A minibinder against a Chloroflexota cysteine hydrolase, one replacement at a time

The target is a cysteine hydrolase from a Chloroflexota bacterium, possibly a single domain of the full protein. Enzymes of this broad class use a cysteine in catalysis. The binder is an 86-residue helical minibinder. The structures and binding effects described here are plausible, but they are computed predictions, not measurements.

Target sequence: MKETKRAQVLDTLEEIADPRHTALLVIDIQNDNASPRGMLASKGRDISWVRKTLPNIKTVLEEARRLGVLVIFMRMTRSKDGSHDSGPLLRLQEMSAHGRGLAEYEIEGTWGNEVLDELEPRPSERQVIKYRSSAFIGTTLDIILRSKAIRSAVAVGLVTEGCVESTVRHLIEHGYYTVVLSDCVSSSSQDMHDAALLKMSARCDVMPSEALLKVWRPARVAHQGGVR

Starting binder sequence: MTVEEMVNSPNPSSLLIGKLGEVRHFLGEAVNFAEVLEKNLEKIKKVVALHLANQLEIAARRKGHKKLLKAAKRLKKAAEKYFASQ

A model of the two together, with the target as the first chain:
Amino acid sequence: MKETKRAQVLDTLEEIADPRHTALLVIDIQNDNASPRGMLASKGRDISWVRKTLPNIKTVLEEARRLGVLVIFMRMTRSKDGSHDSGPLLRLQEMSAHGRGLAEYEIEGTWGNEVLDELEPRPSERQVIKYRSSAFIGTTLDIILRSKAIRSAVAVGLVTEGCVESTVRHLIEHGYYTVVLSDCVSSSSQDMHDAALLKMSARCDVMPSEALLKVWRPARVAHQGGVR
Amino acid sequence: MTVEEMVNSPNPSSLLIGKLGEVRHFLGEAVNFAEVLEKNLEKIKKVVALHLANQLEIAARRKGHKKLLKAAKRLKKAAEKYFASQ
């Protein structure tokens, strides 16, 4: 190895996604957006786009739990009194022909704001409340990741071109190796989903969940999963 | 899903973008990935084909993978020629 002032680089997927320094970030999979009983479905909106990813997300989550990978759920949240509102975000939603138009969507303290019931979040698994697209803005996410000596993040969730992409860009800028699971992220817009994946694939790893699982399943031979 | 199955899917560009990280890490399939892309350019969006060709070339140079480097350069030339004619 050449002595240099450049950082040492993780190069293989085995090194990058090593369970001992990897976190699984489940971004905004919540009852209101992904449950058949949630706000989107109750208003007649199609939710098949997120529902299609749930089997893949569940499989990845099960393996992360088995290996002792740090699991963190993000919850996009609207305060009851509007105290966390973003004028720029609200303006853009109103200018969109298909803006949400939902007053009671993901309101703090409601079932709709909770992590999707089907993911069965555990009491030991941290949940990060966020009020912006990026999970880093105004949250403790970076503190959690640093305190747990995390070097890498695996991103799943919704929506690909929104909260996922914003969080991924910040992960990269904060110096985390980042893996996006292409069959575990989704959007109601296929074109926006594809554009976001294209852009992210220039800056981090974008791969199907099965590619990650090829690395994680053998890792159980050396993992410390019982120590948590 | 094989790369051949991906190019014959309803959304080939989407599946192929989603595969890039895998083939960059598991280079044994990367030559076939490049070759299947080259043979199926009419099924792939221009921006996707050119991006994948560039990323495969970068990966080949980093790893010193001569076969992949040749395949990626061929794909890039073929994509440039094909899309210039559209």

The site on the target combines greasy and charged surface. L13, I16, L197, L198, V206, M207 and V215 offer nonpolar contact, while D11, D191, D194, D205 and E210 supply negative charge and K214 a positive one. The binder meets it mostly with helix 2 and helix 4. In the starting model, H25 and F26 lay against L13, I17 against L197 and L198, and R24 paired with D205. Each step below was compared with the parent sequence, meaning the best design so far.

The first step combined E22I on helix 2 with H51D on helix 4. The prediction was essentially unchanged, and the parent sequence stayed as it was. The binder's E22 had touched A211 and formed a salt bridge with K214, though it also sat near the like-charged E210. I22 gave up those contacts and rested on P208 instead. D51 kept the hydrogen bond to S201 and the contact with L198 but lost A202. Losing an unfavorable charge pair may have offset losing a favorable one.

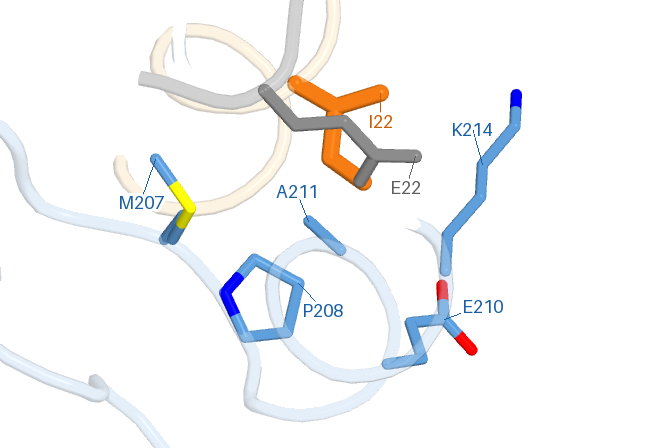
Close-up of E22I, with the old side chain in gray, the new one in orange and target residues including P208, E210, A211 and K214 in blue. Only one of the repeated predictions is pictured each time, with dashes for its possible hydrogen bonds; only those that persist from model to model count as bonds in the text.

Next came G21H on helix 2 with F26K in the loop that follows. This pair brought a large predicted loss and was dropped. G21 had paired backbone to backbone with the target's V206, and F26 had sat against L13. With both replaced, the model no longer settled on a reliable placement of the binder, so there are no new contacts to interpret. A bulky side chain in place of glycine and a charge in place of an aromatic ring are both plausible causes, and the pair doesn't separate them.

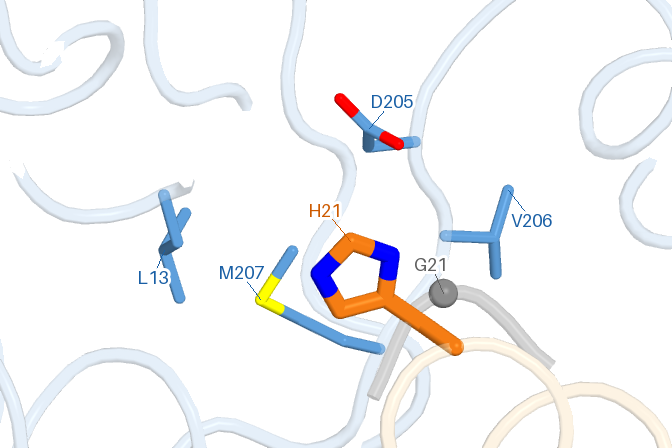
Close-up of G21H, with the target's L13, D205, V206 and M207.

The following step paired I17V on helix 2 with K63R on helix 4. It was predicted to be about level with the parent sequence, which was kept. V17 still touched L197 and L198, as I17 had. R63 held the salt bridge with D11 and added a hydrogen bond to that residue's backbone. Both replacements preserve the character of the side chain, which probably explains the small effect.

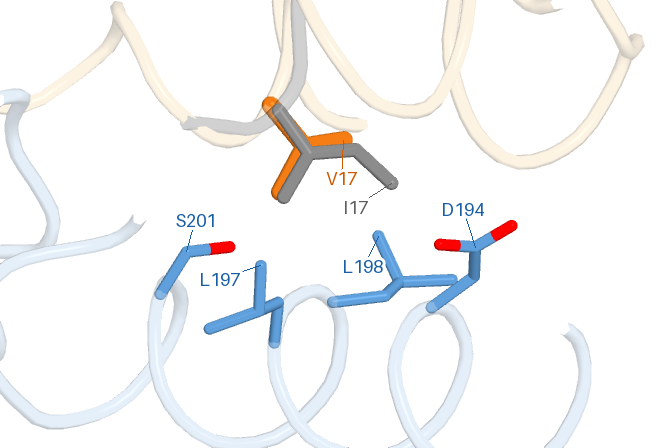
Close-up of I17V, with the target's D194, L197, L198 and S201.

G18A on helix 2 was then tried with N54D on helix 4. The result was a plain predicted gain, and the pair became the new parent sequence. G18 had made backbone hydrogen bonds to S182 and M207. In the new model those were gone, and A18 touched M207 through its small side chain. Residue 54 had no steady contact with the target before or after. A little added nonpolar contact at M207 may have helped, but the two replacements were never tested apart.

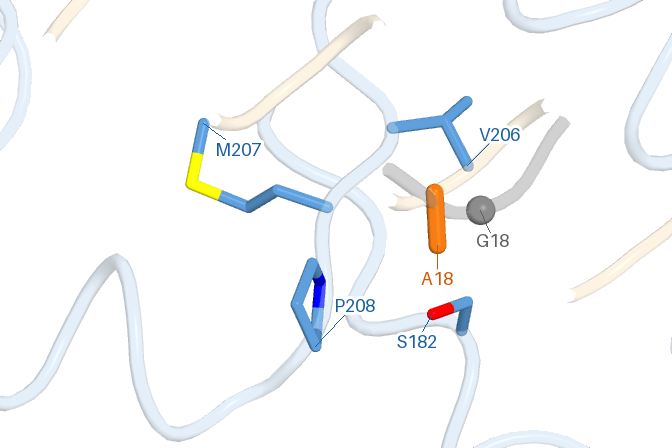
Close-up of G18A, with the target's S182, V206, M207 and P208.

The next pair, N11Y and F26I, changed two loop positions. It gave a predicted loss, so the parent sequence stood. Y11 touched Q190 just as N11 had. F26, which in this parent reached L13, A211, K214 and V215, was replaced by an isoleucine with no steady contact, and the binder's E22 also lost its salt bridge with K214. The missing aromatic contact is the likelier reason, though Y11 can't be cleared.

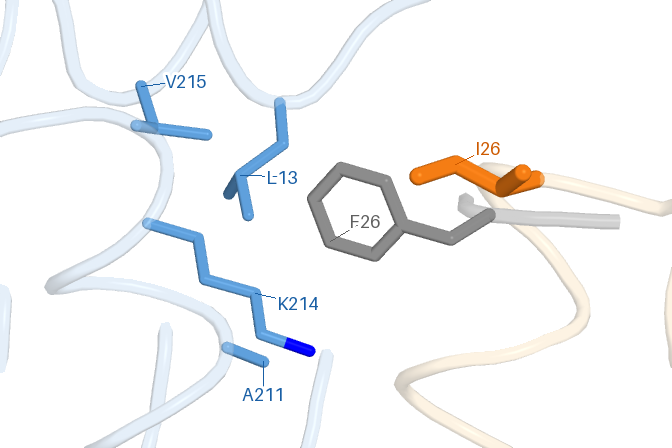
Close-up of F26I, with the target's L13, A211, K214 and V215.

H25Y, on helix 2, was made alone. It produced a large predicted gain and was carried forward. H25 had touched L13 and D205, with hydrogen bonds to D205 and to the backbone of L13. Y25 gave up the L13 bond, kept the one to D205, and spread its contact across T12, L13, I16, D205 and M207. The larger aromatic ring probably covers more of this mostly nonpolar patch while its hydroxyl still suits the aspartate.

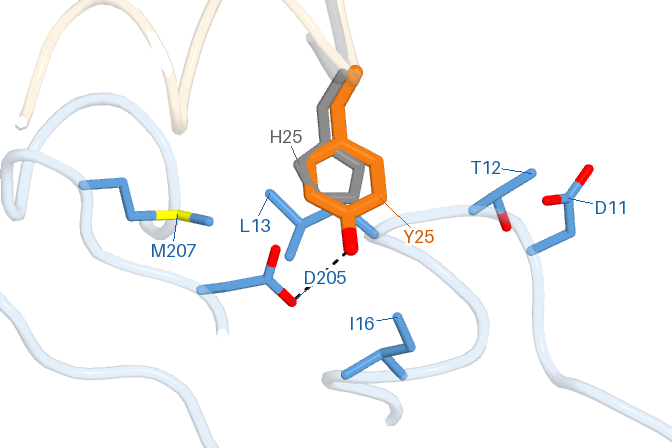
Close-up of H25Y, with the target's D11, T12, L13, I16, D205 and M207.

S13T, near the start of helix 2, was another single replacement. It was predicted to be a loss, and the parent sequence remained. Both S13 and T13 touched D194, and no other contact changed, so the contacts don't explain the result.

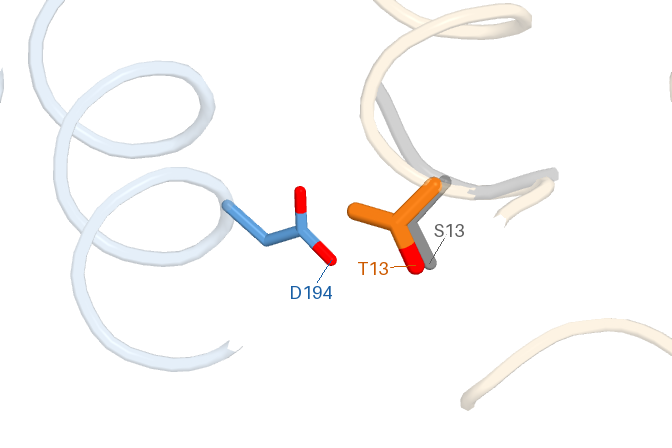
Close-up of S13T, with the target's D194.

A18H on helix 2 was then combined with K63V on helix 4. The predicted loss was large, and neither was kept. A18 had touched M207, whereas H18 shifted to S182 and L197. K63 had hydrogen-bonded to the backbone of D11, and V63 made no steady contact. Nearby, S13 lost D194 and I17 lost V206. Histidine may simply be too big for this spot, but the loss of the lysine could matter as well.

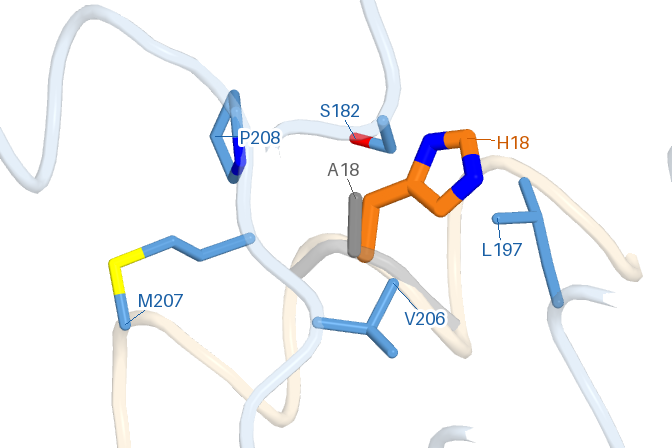
Close-up of A18H, with the target's S182, L197, V206, M207 and P208.

E22Y on helix 2 was joined by E35K on helix 3. The pair earned a plain predicted gain and became the parent sequence. E22 had touched A211 and paired with K214. Y22 reached P208, E210, A211 and K214, and hydrogen-bonded to K214. Residue 35 made no steady contact in either form. The broader contact of tyrosine is a reasonable explanation, although E35K was not tested separately.

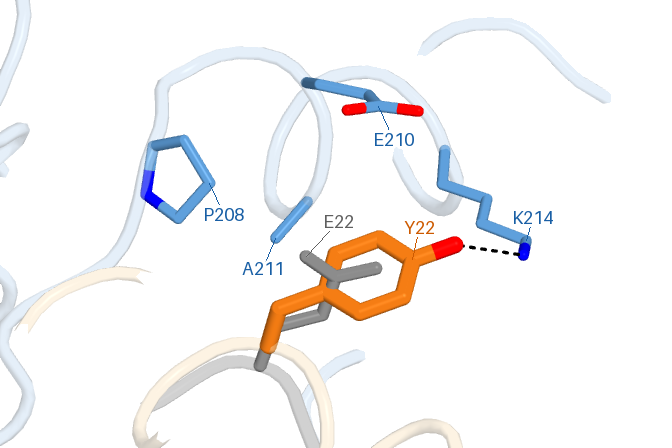
Close-up of E22Y, with the target's P208, E210, A211 and K214.

I17V returned, this time with Y25L, both on helix 2. This led to a large predicted loss, leaving the parent sequence in place. V17 kept L197 and L198 but lost V206. L25 kept only L13 from Y25's wide set of contacts, and the hydrogen bond to D205 disappeared. Because I17V had made little difference in an earlier pair, the loss of the tyrosine is the stronger suspect, though that test used a different parent.

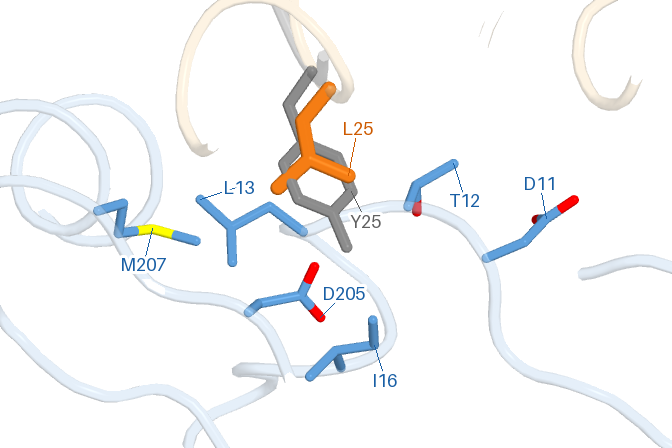
Close-up of Y25L, with the target's D11, T12, L13, I16, D205 and M207.

Y22F on helix 2 and F26L in the loop were tried together. They too caused a large predicted loss and were set aside. The parent's Y22 had bonded to K214, and its F26 had touched L13, A211, K214 and V215. The model of the new pair gave no dependable placement, so its contacts can't be read. Phenylalanine lacks tyrosine's hydroxyl and leucine lacks an aromatic ring, and either change could have contributed.

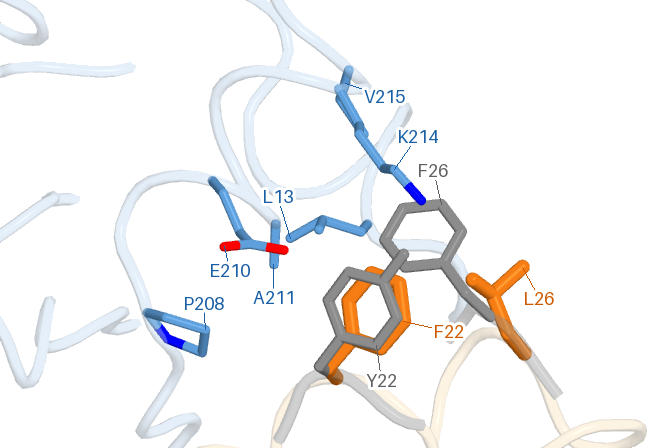
Close-up of Y22F and F26L, with the target's L13, P208, E210, A211, K214 and V215.

N11D, in the loop before helix 2, stood alone. A large predicted loss followed, and N11 was retained. N11 had touched Q190, but D11 of the binder lost that contact and sat close to the target's D194, another negative charge. Repulsion between the two acids is the likely reason.

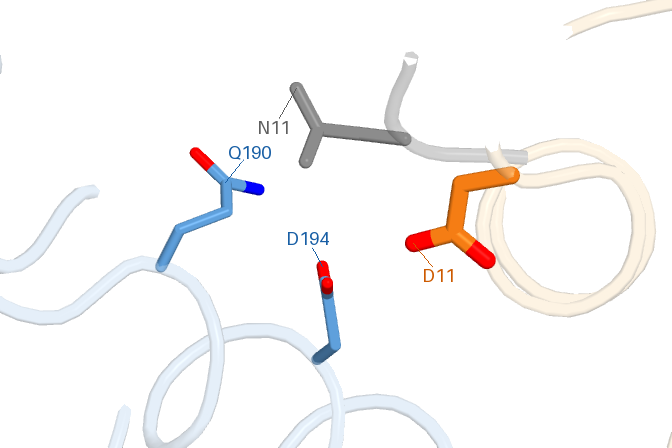
Close-up of N11D, with the target's Q190 and D194.

N11Q was next paired with V47L on helix 4. The outcome was a predicted loss, with no change to the parent sequence. Q11 still touched Q190. L47 made only a marginal contact with L198, where V47 had sat more firmly, and the neighboring V48 moved onto that leucine. The poorer fit at position 47 may be responsible, but the glutamine remains a possibility.

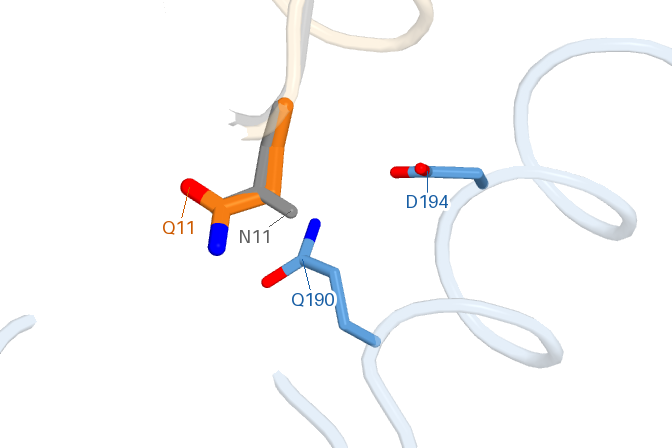
Close-up of N11Q, with the target's Q190 and D194.

Y25M on helix 2 accompanied F26D in the loop. Together they gave a large predicted loss and were rejected. M25 still touched L13, D205 and M207 but lost T12, I16 and the hydrogen bond to D205. D26 made none of F26's contacts. New polar contacts from the binder's R24 and R62 did not make up for this. Putting a charge where an aromatic ring had met nonpolar surface is a probable contributor, alongside the loss of tyrosine.

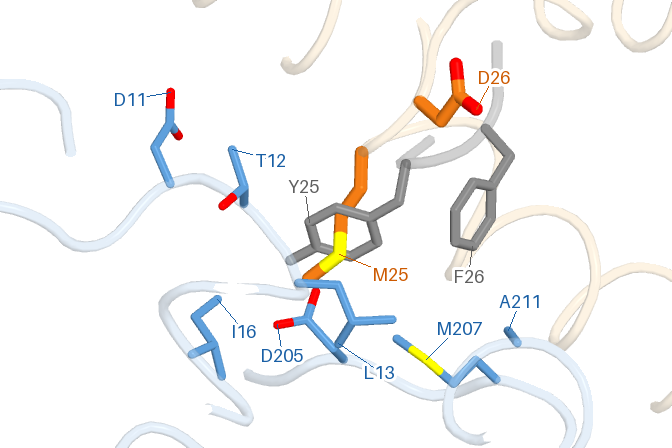
Close-up of Y25M and F26D, with the target's D11, T12, L13, I16, D205, M207 and A211.

Y22E and R24K, both on helix 2, formed the next pair. It was a predicted loss, and the parent sequence held. E22 restored the salt bridge with K214 but touched only A211, giving up P208 and E210. K24 kept R24's salt bridge with D205. The narrower contact at position 22 is the more visible change.

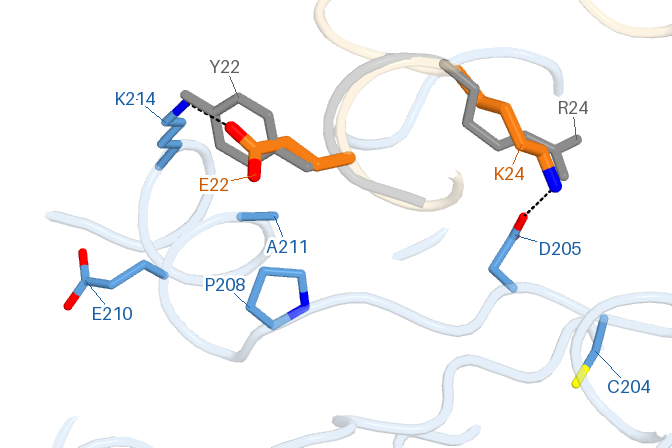
Close-up of Y22E and R24K, with the target's C204, D205, P208, E210, A211 and K214.

R24K was tried again, now with S13T, on helix 2. This time there was a plain predicted gain, and both replacements were adopted. T13 touched D194 as S13 had, and K24 kept the salt bridge with D205. The only listed contact to change was a lost hydrogen bond between the binder's S14 and D194, so the contacts don't account for the gain. S13T alone had been a predicted loss in an earlier parent, which suggests that its effect depends on the surrounding sequence.

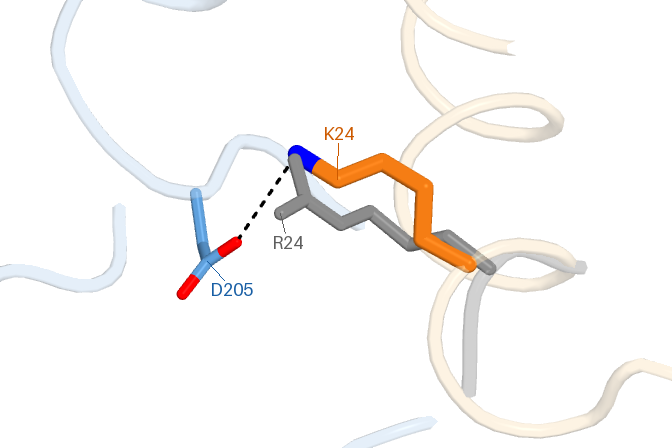
Close-up of R24K, with the target's D205.

That last sequence is the best of the run, with a large predicted gain over the starting design. It carries S13T, G18A, E22Y, R24K, H25Y, E35K and N54D.

Final binder sequence: MTVEEMVNSPNPTSLLIAKLGYVKYFLGEAVNFAKVLEKNLEKIKKVVALHLADQLEIAARRKGHKKLLKAAKRLKKAAEKYFASQ

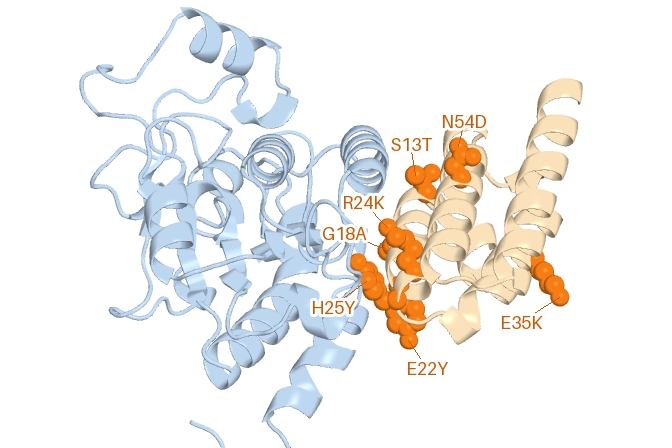
The whole final complex, with the target in pale blue, the binder in pale orange and the side chains that differ from the start as orange spheres.

For this target, the predictions favor a binder whose helix 2 and following loop present aromatic side chains to the nonpolar surface. The clearest case is position 25, where tyrosine covers L13, I16 and M207 and also bonds to D205. Histidine was weaker there, and leucine and methionine appeared only in losing pairs. Position 26 seems to need phenylalanine, since lysine, isoleucine, leucine and aspartate all came with losses, though always beside another replacement. Tyrosine also looks best at position 22, near A211 and K214, with the same caution.

Position 18 appears to want a small side chain, and position 17 a branched nonpolar one against L197 and L198. A positive charge suits position 24, opposite D205, where lysine and arginine both kept the salt bridge. Position 63, near D11, also seems to favor a basic residue. On helix 4, V47 is worth keeping against L198. Asparagine is the safest choice at position 11, and an acid there should be avoided because D194 is close by. Threonine at position 13 is best judged only in the context of the final sequence.